# Editing an antibody Fv against a bacterial methyltransferase

The site on this bacterial methylated-DNA--[protein]-cysteine S-methyltransferase poses a mixed chemical problem. Its helices set aliphatic side chains beside acidic and polar ones, and its loops carry charges of both signs. A binder has to cover the nonpolar surface while finding partners for the polar groups it takes out of water.

Target sequence: MSNFYKEVYKVTKKIPKGKISTYGRIAVILGKPRAARAVGYALHVSKDDTIPWQRVINSKGQISFKGDTVRYLLQKEILSSEGIEFDENNTVDLKKYGWP

Starting Fv: VH: QVQLVQSGAEVKKPGASVKVSCKASGYTFTNSLMNWVRQAPGQGLEWMGWINPYSGRTNYAQKVQGRVTMTADTSTSTAYMDLRSLRSDDTAVYYCARLSKGEGGPLYLVWGQGTTVTVSS VL: DIVMTQTPLSLSVTPGQPASISCKSSQSLLNSDVSSALYWYLQKPGQPPQLLIYKASNRASGVPDRFSGSGSGTDFTLKISRVEAEDVGIYYCMQMVLLRLTFGQGTKVEIK

All structures and changes in binding described here come from computational modelling, and none is measured. Residues are numbered sequentially along each chain, without an antibody numbering scheme. Each mutant is made from the running best, which at first is the starting Fv.

## Heavy-chain S55→F + light-chain S32→T

With heavy-chain S55→F + light-chain S32→T in place, predicted binding falls. Heavy-chain S55, in CDR-H2, rests against target S81, whereas the phenylalanine only grazes it. Light-chain position 32, in CDR-L1, has marginal contact with target T69 as either serine or threonine. A bulky ring may suit this polar spot poorly, but the effects of the two edits cannot be separated. Neither is kept.

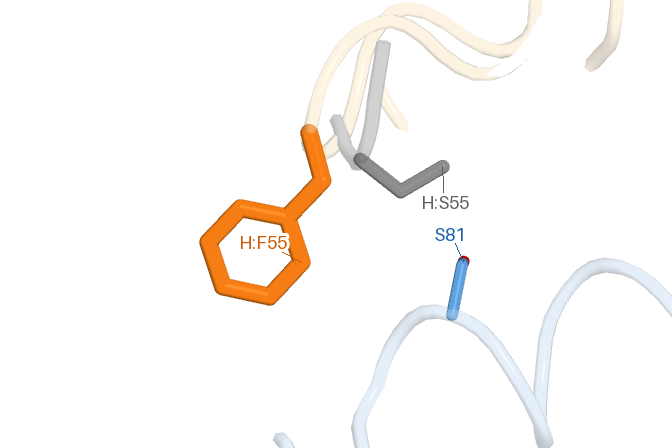
Heavy-chain S55→F beside target S81, with the old side chain in gray, the new one in orange and the target residue in blue. Each close-up shows one of several predicted models, with close polar atoms joined by dashes; some don't hold up in repeat predictions, and the text doesn't count them.

## Heavy-chain N31→F

The edit heavy-chain N31→F is predicted to be affinity-enhancing. The asparagine, in CDR-H1, hydrogen-bonds to target Q54. Phenylalanine gives up that bond and lies along the target loop, against T50, I51, P52, Q54 and R55. The ring probably gains more by covering nonpolar surface, including the carbon portions of polar residues, than the amide gains from a bond that competes with water. This mutant becomes the running best.

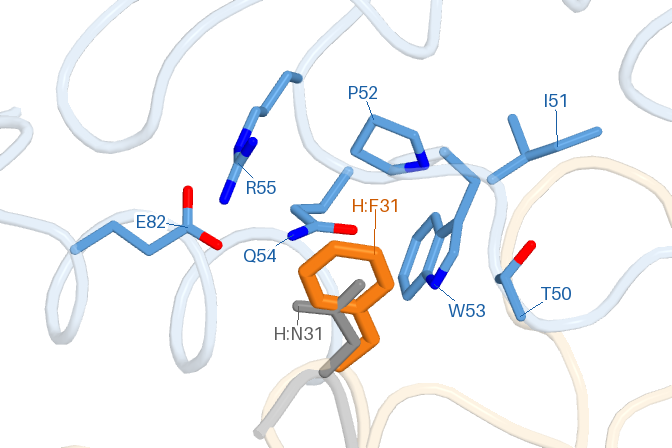
Heavy-chain N31→F with target residues T50 through R55 and E82.

## Heavy-chain R57→A + light-chain S32→Y

With heavy-chain R57→A + light-chain S32→Y in place, the target is predicted to be engaged worse than by the running best. Heavy-chain R57, in CDR-H2, lies against target E77 and forms a salt bridge with it. Alanine has neither the charge nor the reach to do so. The light-chain tyrosine adds only a faint touch on target F65, where serine has no lasting contact. The lost charge pair is the likelier cause, though it is not isolated here. Both edits are dropped.

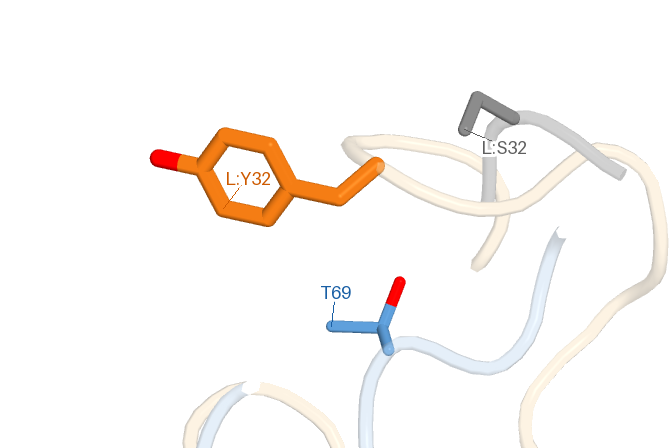
Light-chain S32→Y near target T69, with the old binder overlaid on the new pose.

## Heavy-chain Y54→N + P106→V

With heavy-chain Y54→N + P106→V in place, modelled binding rises. In CDR-H2, the tyrosine leans on target K17 and S81. Asparagine stays against S81 and hydrogen-bonds to K17, to S81 and to the S81 backbone. In CDR-H3, the proline skims target R71 while valine has no stable contact, and heavy-chain L99 loses its contact with target L74.

A compact amide that both donates and accepts hydrogen bonds plausibly fits this polar patch better than a ring, although the valine may also contribute by changing the loop. Both edits join heavy-chain N31→F in the running best.

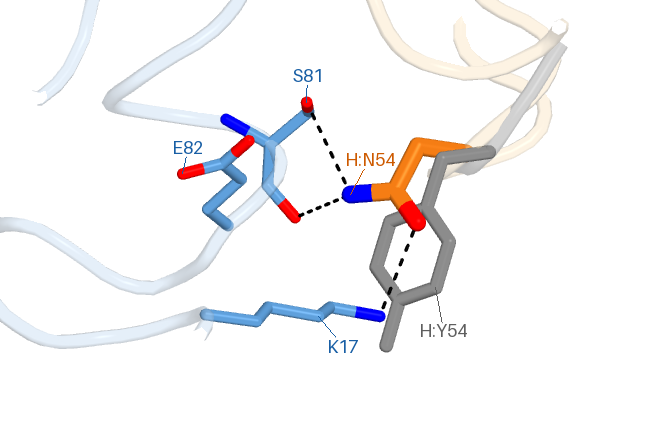
Heavy-chain Y54→N with target K17, S81 and E82.

## Heavy-chain L33→R + G105→S

The pair heavy-chain L33→R + G105→S is computed to be strongly affinity-reducing. The CDR-H1 leucine sits against target L74 and E77. Arginine forms a salt bridge with E77 but leaves L74, while heavy-chain W50 and S55 lose their contacts with target E77 and S81, respectively.

In CDR-H3, the serine turns a glancing contact with target H44 into hydrogen bonding, and heavy-chain K101 settles against target W53. These gains apparently cannot offset the disturbed fit along the target helix. The running best is unchanged.

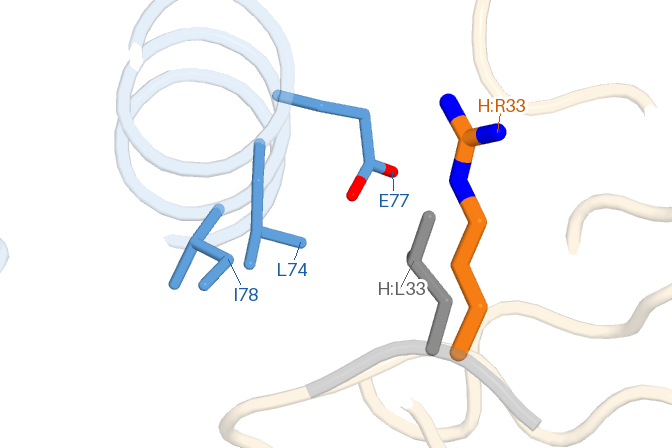
Heavy-chain L33→R with target L74, E77 and I78.

## Light-chain N31→Q + V97→P

With light-chain N31→Q + V97→P in place, the target is expected to be engaged about as well as by the running best. The CDR-L1 asparagine hydrogen-bonds to target T69, which the longer glutamine only brushes. Position 97, in CDR-L3, has no persistent target contact with either side chain. The bond to T69 seems to matter little, and the edits are not carried forward.

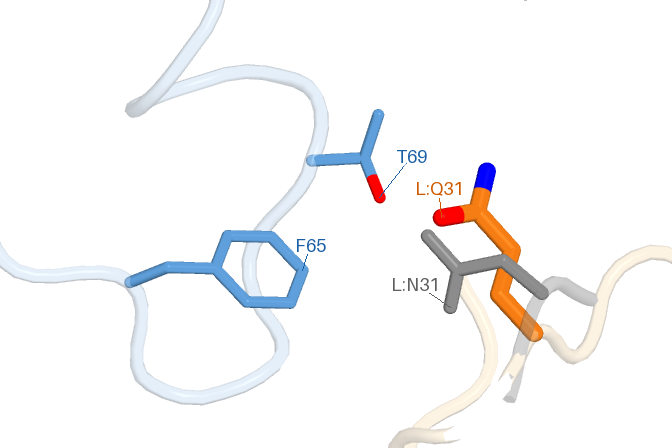
Light-chain N31→Q with target F65 and T69.

## Heavy-chain N52→K

With heavy-chain N52→K in place, predicted binding falls sharply. The CDR-H2 asparagine links target E77 and S81 through hydrogen bonds. Lysine replaces these with a salt bridge to E77. That glutamate gains contact with light-chain L99, but loses heavy-chain W50 and its salt bridge with heavy-chain R57. The new charge appears to displace an existing partner and break up the network around it. Asparagine stays.

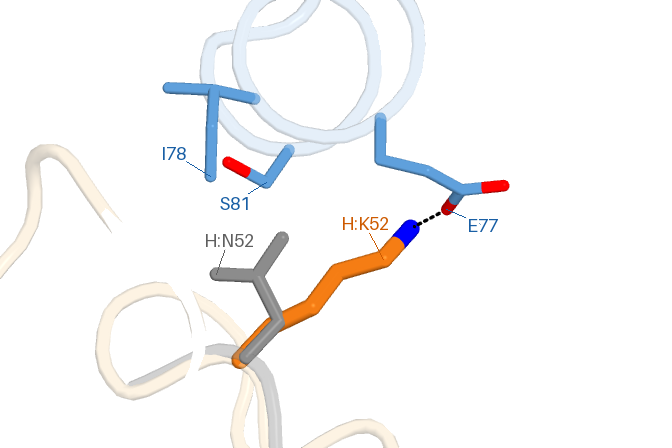
Heavy-chain N52→K with target E77, I78 and S81.

## Heavy-chain L33→W + N54→S

The prediction for heavy-chain L33→W + N54→S is a large loss of affinity. Tryptophan keeps the leucine's contacts with target L74 and E77, but heavy-chain W50 comes away from E77. The same happens with arginine at position 33, which suggests that larger side chains crowd this spot. Serine at position 54 seems too short to keep the asparagine's hydrogen bonds, and hardly reaches target K17 and S81.

A new bond from the heavy-chain G105 backbone to target R71 does not rescue the mutant. Either edit could account for the loss, and neither is kept.

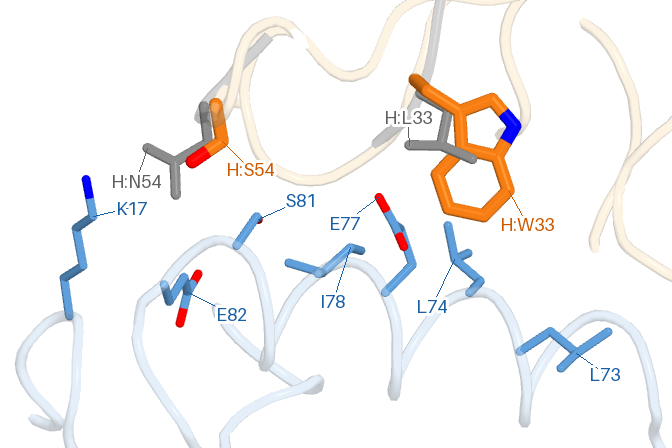
Heavy-chain L33→W + N54→S with target residues including K17, L74, E77 and S81.

## Heavy-chain S100→N + L109→D

With heavy-chain S100→N + L109→D in place, modelled engagement of the target roughly matches the running best. Both positions are in CDR-H3. The serine's hydrogen bond to target D49 gives way to slight contacts with D49, W53 and L74, while position 109 has no steady partner before or after.

Elsewhere, heavy-chain N52 bonds to the target E77 backbone and heavy-chain K101 meets target W53, but heavy-chain L107 leaves target R71. The gains and losses may cancel, and the running best stands.

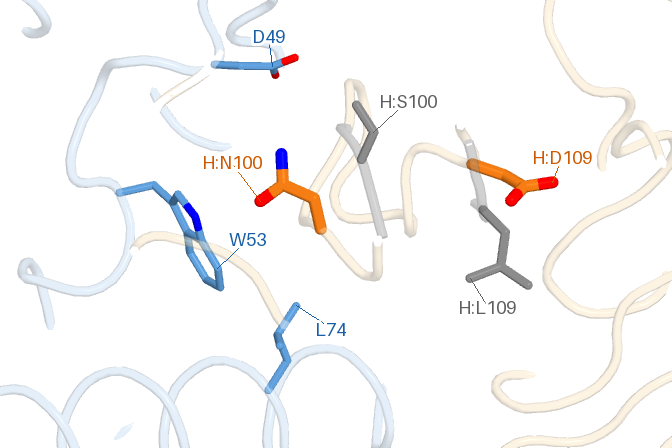
Heavy-chain S100→N + L109→D with target D49, W53 and L74.

## Light-chain N31→Q + S36→N

With light-chain N31→Q + S36→N in place, computed binding stays about level. In place of the asparagine's bond to target T69, the glutamine here lies against D68 and T69 and hydrogen-bonds to D68 and to the backbone of T69 and V70. Position 36, also in CDR-L1, makes no stable contact either way.

Backbone bonds form between light-chain S32 and target G67 and between heavy-chain G104 and target H44. Heavy-chain K101 meets target W53, while heavy-chain S100 loses its bond to target D49. The added polar contacts may only repay the cost of shedding water. Neither edit is retained.

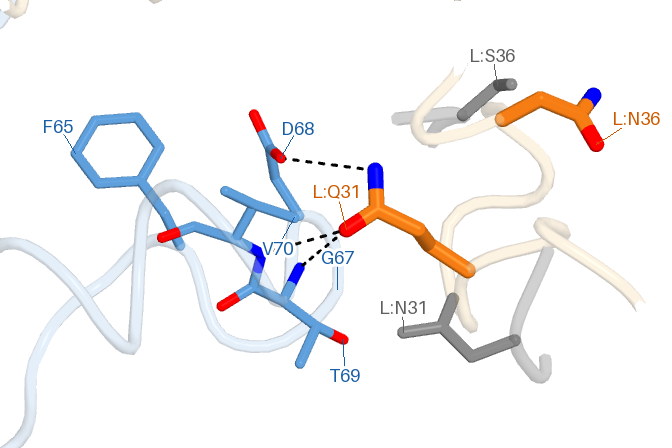
Light-chain N31→Q + S36→N with target F65 and G67 through V70.

## Heavy-chain G104→N + light-chain L101→V

The pair heavy-chain G104→N + light-chain L101→V is predicted to be roughly affinity-neutral. Heavy-chain position 104, in CDR-H3, bonds to target H44 through its backbone, which asparagine does just as glycine does. Light-chain position 101, in CDR-L3, has no regular target contact as leucine or valine. Heavy-chain L99 regains target L74 without evident benefit, and the edits are set aside.

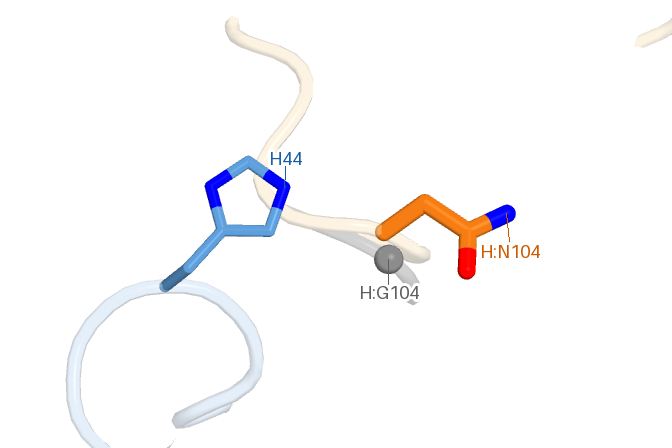
Heavy-chain G104→N with target H44.

## Heavy-chain S55→F + R57→L

With heavy-chain S55→F + R57→L in place, the target is predicted to be engaged far worse than by the running best. Phenylalanine here keeps the serine's contact with target S81. Leucine cannot replace the arginine's salt bridge and scarcely meets target E77, and the return of heavy-chain L99 to target L74 does not compensate.

Both mutants that remove heavy-chain R57 fare poorly, which points to the charge pair. Both that carry heavy-chain S55→F do too, so the ring may share the blame. The edits are discarded.

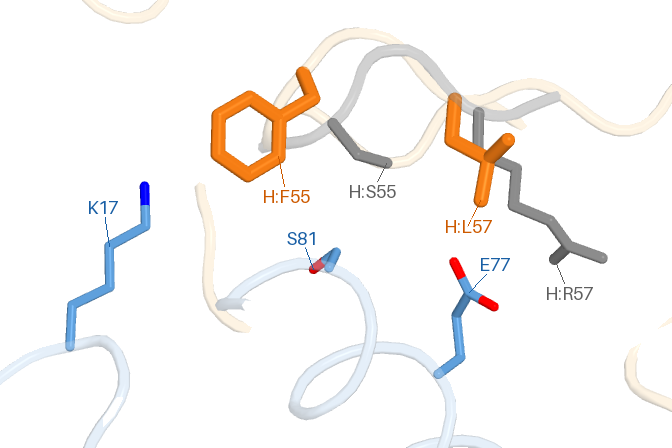
Heavy-chain S55→F + R57→L with target K17, E77 and S81.

## Heavy-chain N52→V + R98→Y

With heavy-chain N52→V + R98→Y in place, predicted binding falls. Valine trades the asparagine's hydrogen bonds to target E77 and S81 for nonpolar contact with I78. In CDR-H3, tyrosine reduces the arginine's salt bridge with target D49 to a passing touch.

Heavy-chain T28, F31 and N54 also lose their links to target D49, R55 and K17, respectively. New contacts from heavy-chain S55 and R57 to target S81, and from heavy-chain L99 to target L74, do not make up the difference. Each edit takes a partner from a target carboxylate, so both may contribute. Neither is kept.

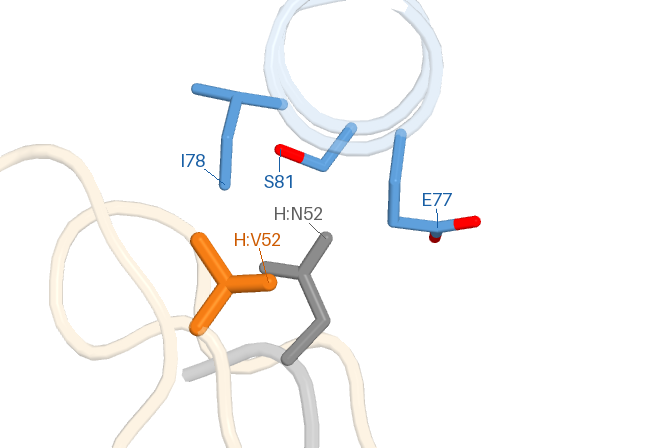
Heavy-chain N52→V with target E77, I78 and S81.

## Heavy-chain G104→N

On its own, heavy-chain G104→N is modelled as about affinity-neutral. The backbone hydrogen bond to target H44 persists, as it does in the paired mutant, and the amide side chain adds no contact. This position seems to work through its main chain. The running best keeps glycine.

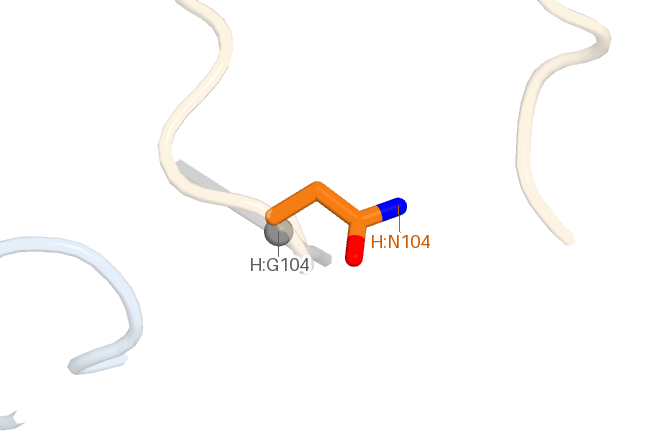
Heavy-chain G104→N, with no target residue near enough to be drawn.

## Light-chain V97→P

With light-chain V97→P in place, the target is expected to be engaged about as well as by the running best. Neither residue holds a contact with the target, and CDR-L3 apparently tolerates proline's restricted backbone. The edit is not carried forward.

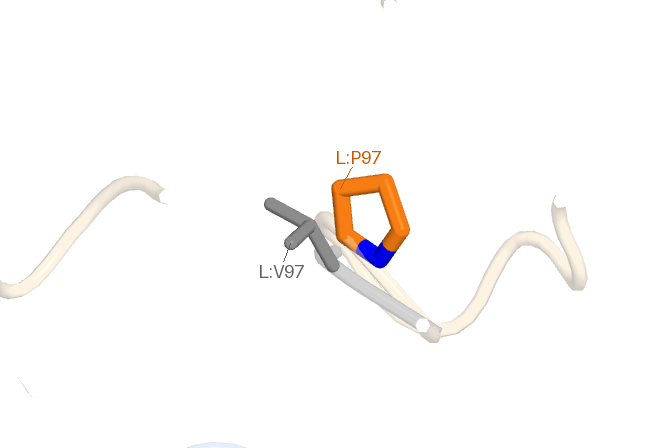
Light-chain V97→P, with no target residue within drawing range.

## Sequence and complex

The overall best design carries heavy-chain N31→F + Y54→N + P106→V. It is predicted to bind far better than the starting Fv, and its interface is modelled with confidence.

Final Fv: VH: QVQLVQSGAEVKKPGASVKVSCKASGYTFTFSLMNWVRQAPGQGLEWMGWINPNSGRTNYAQKVQGRVTMTADTSTSTAYMDLRSLRSDDTAVYYCARLSKGEGGVLYLVWGQGTTVTVSS VL: DIVMTQTPLSLSVTPGQPASISCKSSQSLLNSDVSSALYWYLQKPGQPPQLLIYKASNRASGVPDRFSGSGSGTDFTLKISRVEAEDVGIYYCMQMVLLRLTFGQGTKVEIK

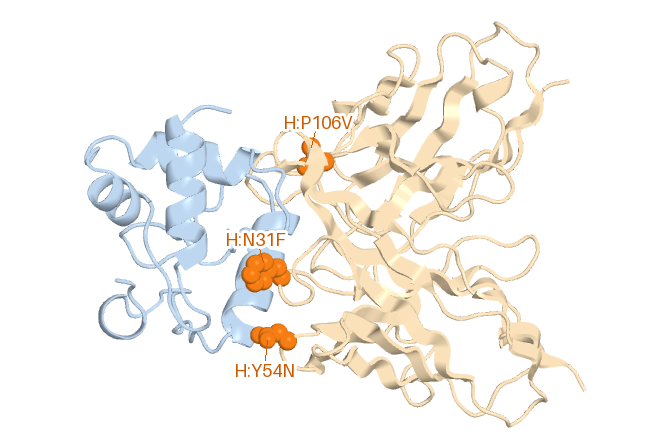
The whole final complex, with the target in pale blue, the binder in pale orange and the side chains that differ from the start as orange spheres.

## What this target wants from a binder

The predictions favor an aromatic ring at heavy-chain position 31, covering the target loop from T50 to R55. This is the only gain traced to a single edit. Around target K17, E77 and S81, they favor compact amides at heavy-chain positions 52 and 54, although the asparagine at 54 arrives together with heavy-chain V106. They also favor keeping heavy-chain R57 and R98 as partners for target E77 and D49, a conclusion drawn from paired edits.

Along the target helix from V70 to E77, the favored design places heavy-chain L33, W50 and L107 and light-chain M96 and L99 as a nonpolar cover. The edits tried at heavy-chain positions 100, 104 and 109 and light-chain positions 31, 36, 97 and 101 make little predicted difference.

The predictions argue against lysine at heavy-chain position 52 and, less directly, against valine there or larger side chains at heavy-chain positions 33 and 55. Both mutants that bring a new positive charge to target E77 disturb its existing partners and are predicted to bind far worse. The favored approach is to preserve the close fit of heavy-chain L33, W50, N52 and R57 around that glutamate.